# Mutating a minibinder against photosystem reaction center subunit H

The target is bacterial photosystem reaction center subunit H.

Target sequence: MPDATRNASTILRAFGEAQAELVGKTVVLTDGKAGTVEHVWLDDIHGLRISVRGHNGKWPVSTIKFVEKDTP

Starting binder sequence: SNEKILKKMFKIIWRAIKENYKELKESAKTKNEKKLVEALEEVLEVENEEEIEEMDEEELKELEKKFIKVKKLVKKVVQ

Every structure and effect described here is a computational prediction, with nothing measured in the lab.

## 1. Position 23

Mutating the binder from E to S at position 23 is predicted to be neutral. E23 hydrogen-bonds to target N7, which the shorter serine hardly reaches, but a new bond from the binder's L24 backbone to N7 may compensate. The starting sequence remains the template, the best design so far, on which each variant is built.

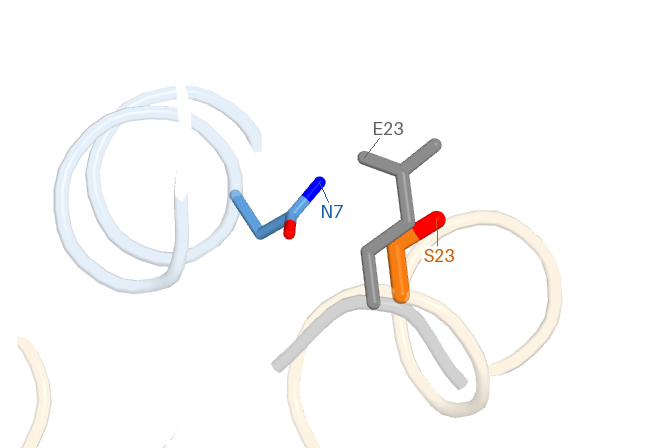
E to S at position 23 beside target N7, with the old side chain gray, the new one orange and the target blue. Throughout, dashed lines are the polar contacts of just the one model drawn; only those that persist from model to model count as bonds in the text.

## 2. Position 27

S to T at position 27 leaves predicted affinity about the same and is not kept. Both residues carry a hydroxyl, and both rest against target D3 and hydrogen-bond to the backbone of target A4.

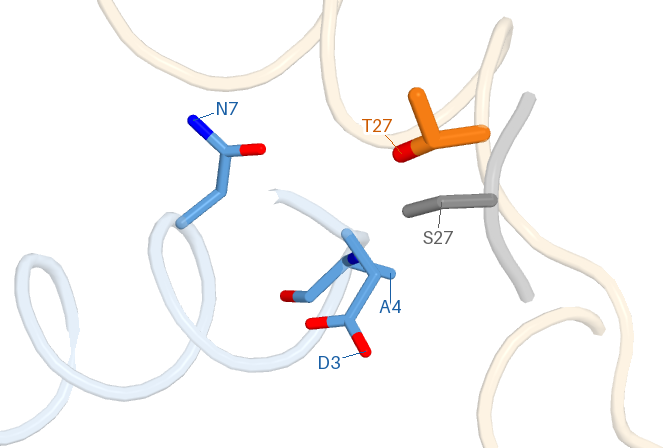
S to T at position 27, with target D3, A4 and N7.

## 3. Position 17

I to L at position 17 is predicted to be neutral, so the template stands. These equally sized hydrophobic side chains each contact target I11.

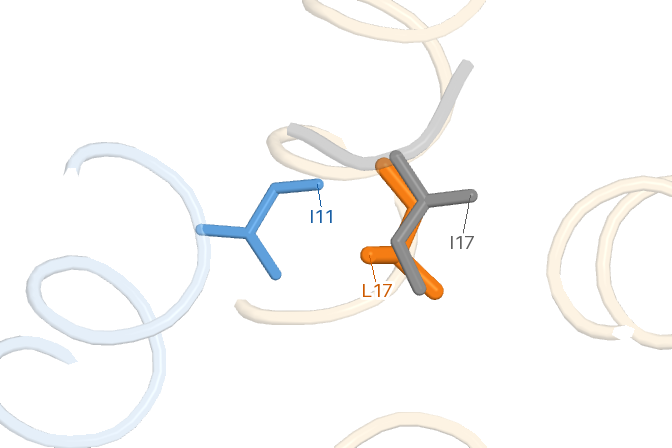
I to L at position 17, next to target I11.

## 4. Positions 5, 23 and 67

This variant combines I to E at position 5, E to S at position 23 and F to A at position 67, and is predicted to be beneficial. Binder E5 gives up isoleucine's contact with target L22, still touches F66 and forms a salt bridge with K25. Binder A67 stays against target F15, while binder K8 loses its salt bridge to target E21 and sits near the like-charged K25.

The new charge pair is a plausible cause, particularly as S23 alone is neutral, but its effect is not isolated. All three mutations enter the template.

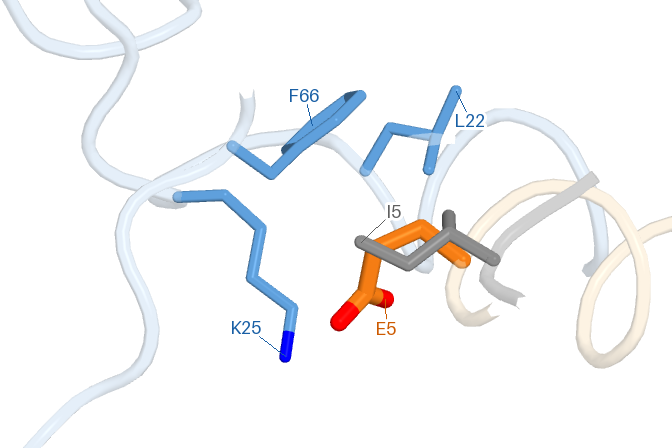
I to E at position 5, with target L22, K25 and F66.

## 5. Positions 9, 20 and 68

M to T at position 9, N to Y at position 20 and I to W at position 68 together give a large predicted loss and are discarded. In the template, M9 touches target A18 and L48, N20 hydrogen-bonds to target N7, and I68 lies along target L42, D43 and D44. The variant cannot be placed reliably on the target, so its contacts offer no explanation.

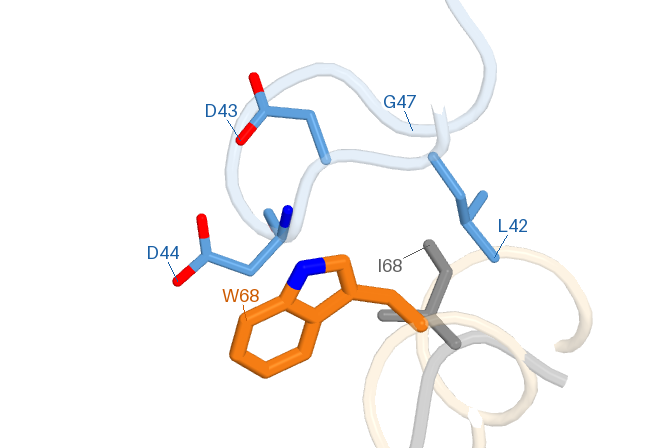
I to W at position 68, with target L42, D43, D44 and G47.

## 6. Positions 1, 71 and 72

With S to W at position 1, K to L at position 71 and K to R at position 72, predicted affinity is lower, and the template stays. Leucine cannot make K71's hydrogen bonds to target Q19 and the L42 backbone. Binder R72 replaces a salt bridge to target D44 with a bond to its backbone. These polar losses may outweigh the contact W1 gains with target K65.

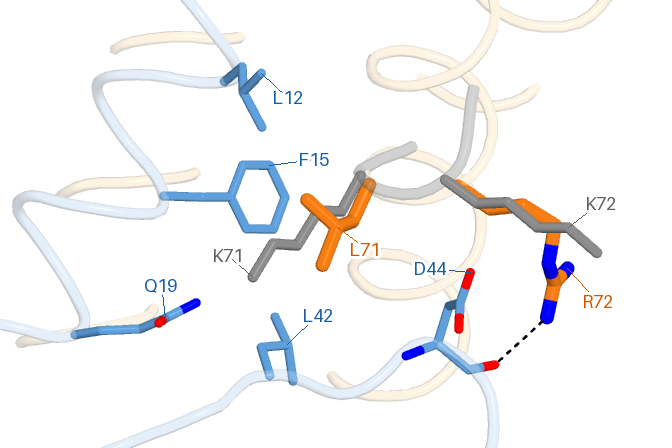
K to L at position 71 and K to R at position 72, with target F15, Q19, L42 and D44.

## 7. Positions 11, 27 and 71

K to L at position 11, S to A at position 27 and K to R at position 71 are jointly predicted to be deleterious and are dropped. Position 11 has no lasting target contact in either form. Binder A27 loses the hydrogen bond to target A4, and R71 lies against target F15 and L42 without either of lysine's hydrogen bonds. Both sites could contribute.

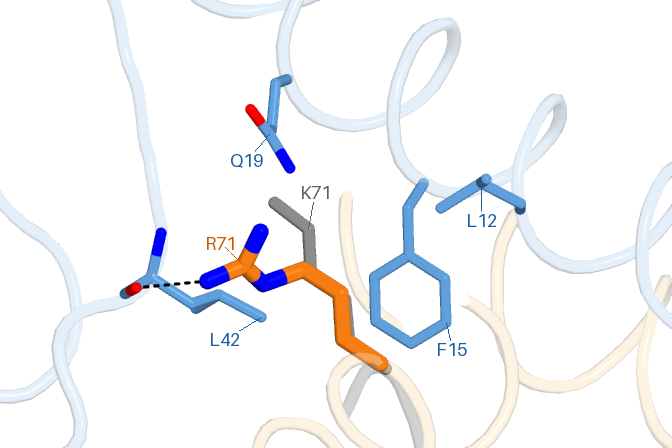
K to R at position 71, with target L12, F15, Q19 and L42.

## 8. Position 71

K to M at position 71 brings a predicted loss, so lysine stays. Methionine touches target F15, L42, D43 and D44, but the hydrogen bonds to Q19 and the L42 backbone disappear, as does binder K72's salt bridge to D44. Because methionine resembles lysine without the charged tip, this single mutation suggests that the tip matters.

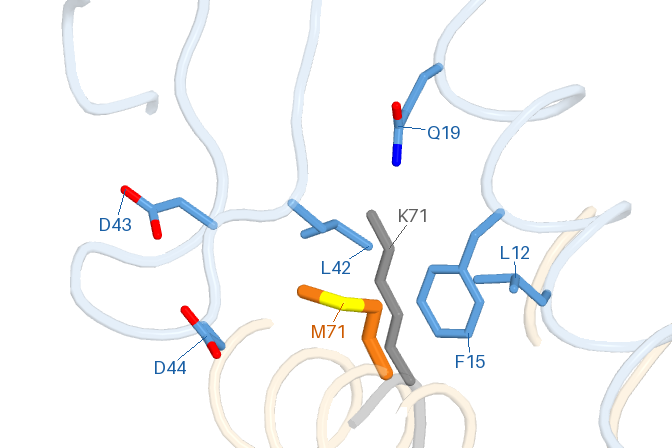
K to M at position 71, with target F15, Q19, L42, D43 and D44.

## 9. Positions 20, 71 and 74

Combining N to Q at position 20, K to R at position 71 and V to A at position 74 lowers predicted affinity, and none is kept. Binder Q20 preserves asparagine's contacts. R71 holds the bond to the target L42 backbone but loses the one to Q19, and the smaller A74 no longer reaches target I11. The variant cannot separate these effects.

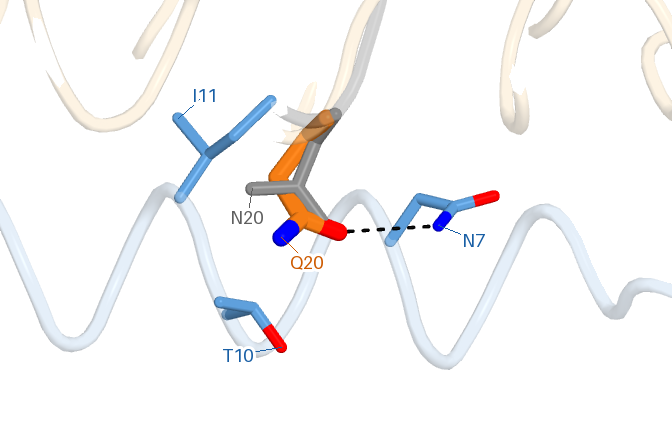
N to Q at position 20, with target N7, T10 and I11.

## 10. Position 64

E to M at position 64 yields a predicted gain. Glutamate hydrogen-bonds to the backbone of target L48, whereas methionine nestles against that leucine, suggesting that this spot suits a nonpolar chain better than a charge. Elsewhere, binder I17 regains contact with target I11 and binder S23 bonds to target N7, though binder L6 eases away from target V61. M64 joins the template.

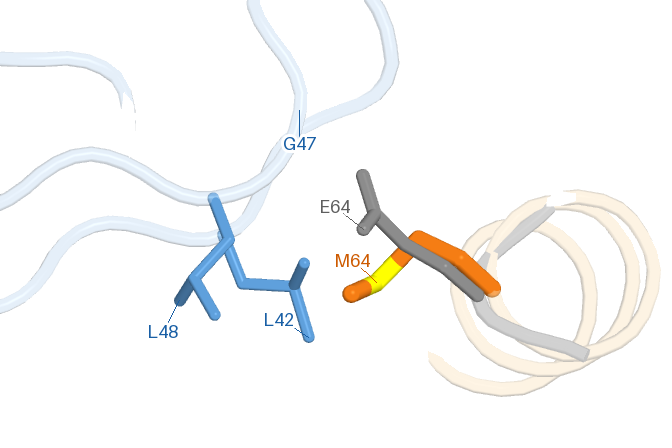
E to M at position 64, with target L42, G47 and L48.

## 11. Positions 5, 6 and 24

E to K at position 5, L to W at position 6 and L to F at position 24 are together predicted to be strongly deleterious, leaving the template unchanged. The charge reversal turns the salt bridge with target K25 into a meeting of positive charges, a plausible cause. New contacts do not rescue the variant: K5 pairs with target E68, W6 leans on target L48 and V61, and F24 reaches target A4.

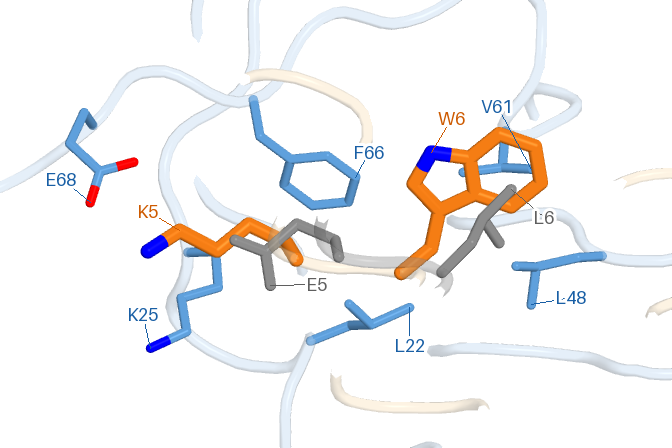
E to K at position 5 and L to W at position 6, with target K25, L48, V61, F66 and E68.

## 12. Positions 64, 67 and 74

M to L at position 64, A to L at position 67 and V to A at position 74 make little net difference to predicted affinity and are not adopted. Binder L64 loses target L48 and only grazes L42, while L67 still meets target F15. A74 keeps target L12 but loses A8 and I11. Either these contacts are dispensable or the mutations offset each other.

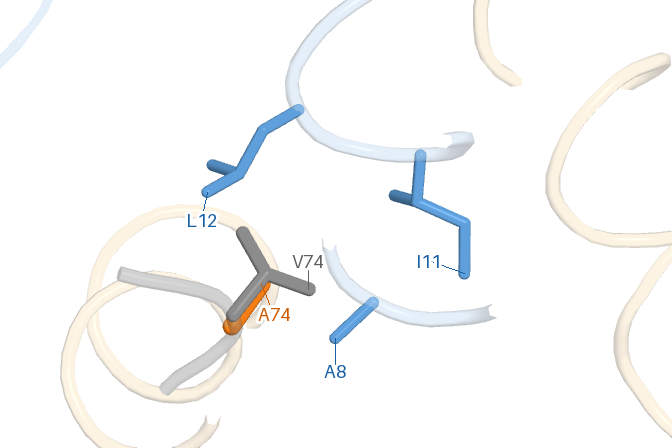
V to A at position 74, with target A8, I11 and L12.

## 13. Positions 6, 20 and 78

For L to Y at position 6, N to T at position 20 and V to H at position 78, predicted affinity is lower, so the template holds. Binder Y6 gains contact with target L48 and V61, and H78 hydrogen-bonds to target S9. However, T20 lacks the bond to target N7, and binder S27 loses its bond to target A4, which may cost more than the additions return.

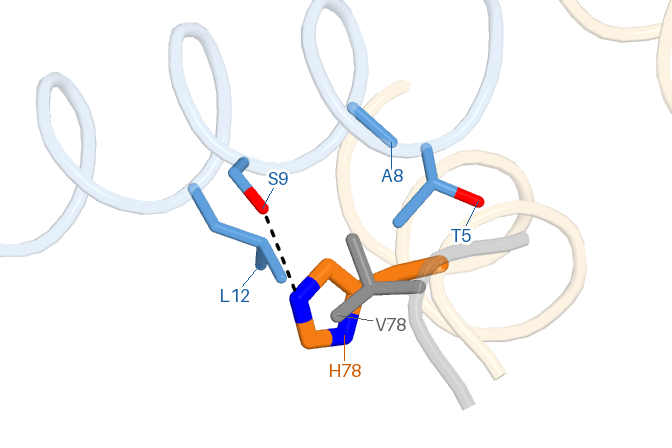
V to H at position 78, with target T5, A8, S9 and L12.

## 14. Position 67

A to M at position 67 is predicted to be neutral, and alanine stays. Both touch target F15, so the extra length appears to add little.

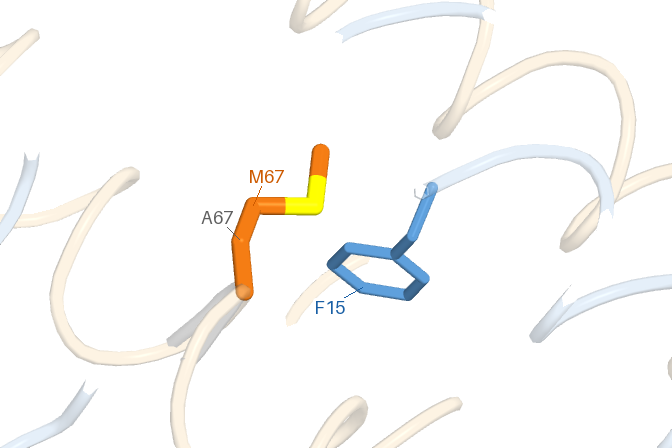
A to M at position 67, beside target F15.

## 15. Positions 5, 12 and 13

E to K at position 5, I to L at position 12 and I to F at position 13 produce a large predicted loss and are set aside. Binder K5 again faces target K25, and binder L12 loses target A14 and E21, although F13 adds contacts with target Q19 and L42. Both K5 variants fare badly, which points to charge repulsion without isolating it.

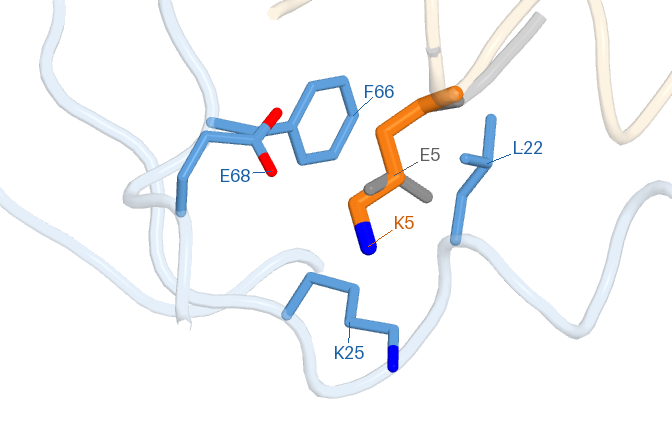
E to K at position 5, with target L22, K25, F66 and E68.

## 16. Position 64

M to F at position 64 is predicted to be deleterious, so methionine remains. The ring touches target L42 and G47 as well as L48, so the contacts alone do not explain the result. A rigid aromatic group may fit less comfortably here than an aliphatic chain.

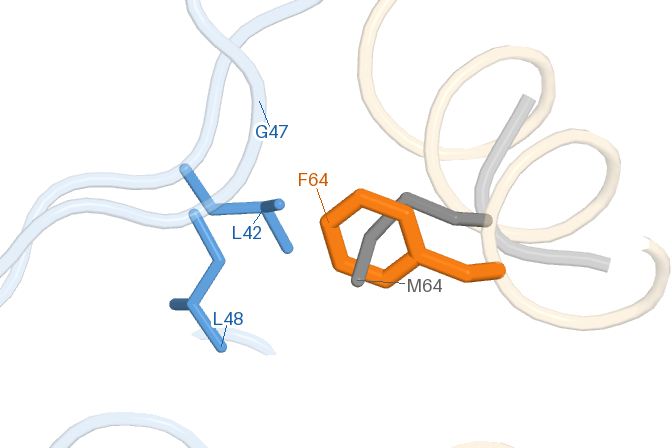
M to F at position 64, with target L42, G47 and L48.

## 17. Positions 2, 67 and 78

The variant with N to F at position 2, A to Y at position 67 and V to L at position 78 has lower predicted affinity and is not kept. Binder F2 lies against target L22, V27, I64 and F66, but forfeits asparagine's hydrogen bonds to the V61 and I64 backbone, a possible cause. The other mutations may also contribute, though Y67 keeps target F15 and L78 adds target T5 and L12.

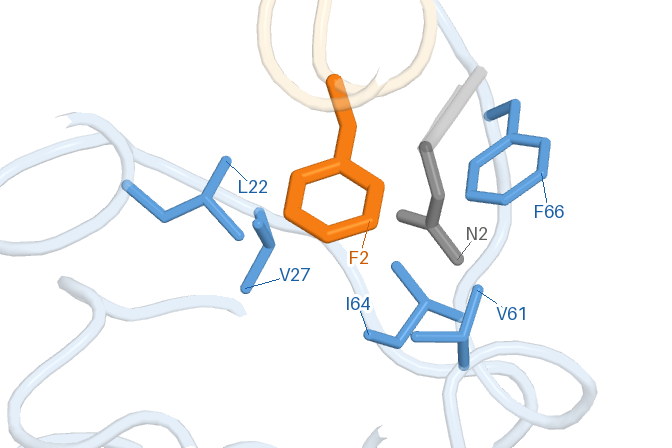
N to F at position 2, with the old binder overlaid on the new pose beside target L22, V27, V61, I64 and F66.

## 18. Positions 12, 71 and 72

I to Q at position 12, K to Q at position 71 and K to R at position 72 add up to a predicted loss and are dropped. Binder Q71 keeps both of lysine's hydrogen bonds, and R72 keeps the salt bridge to target D44. The cost may lie in the missing charge at position 71, or in Q12 losing contact with target A14 and E21.

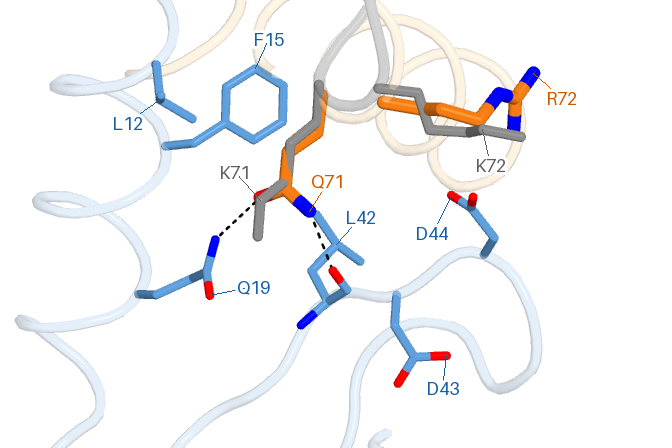
K to Q at position 71 and K to R at position 72, with target F15, Q19, L42 and D44.

## 19. Position 23

S to N at position 23 is predicted to be neutral, so serine stays. Asparagine only brushes target N7, suggesting again that a hydrogen bond from this position is optional.

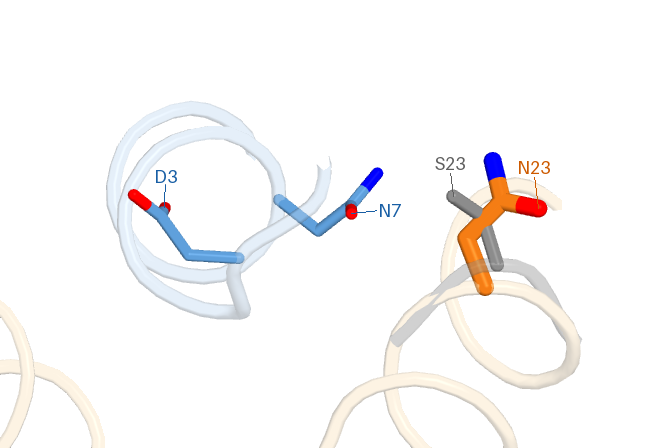
S to N at position 23, with target D3 and N7.

## The resulting design

The best design is variant 10, whose predicted affinity is far higher than that of the start and whose interface is modelled with confidence. It carries I to E at position 5, E to S at position 23, E to M at position 64 and F to A at position 67.

Final binder sequence: SNEKELKKMFKIIWRAIKENYKSLKESAKTKNEKKLVEALEEVLEVENEEEIEEMDEEELKELMKKAIKVKKLVKKVVQ

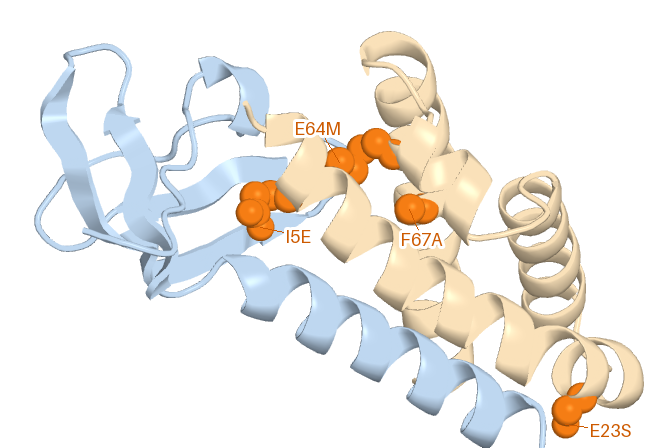
The final complex, with the target pale blue, the binder pale orange and side chains that differ from the start as orange spheres.

## What this target wants from a binder

The binder's first and fourth helices carry most of the modelled interface. M9, I12, I13 and I17 on one, and V70, V74 and V78 on the other, cover a nonpolar target surface that includes A8, I11, L12, F15, A18 and L22.

Around this core, the predictions favor lysine at position 71, bonded to target Q19 and the L42 backbone, and methionine over glutamate or phenylalanine at position 64, beside target L48. Single mutations support both choices. Less directly, combined mutations favor an acid at position 5 opposite target K25, isoleucine at position 12, and hydrogen-bonding asparagines at positions 2 and 20. Binder positions 17, 23, 27 and 67 each tolerate some substitution.

The predictions argue against a positive charge at position 5 and against trading the binder's polar anchors for hydrophobic bulk. Several variants with larger side chains touch more of the target and still have lower predicted affinity.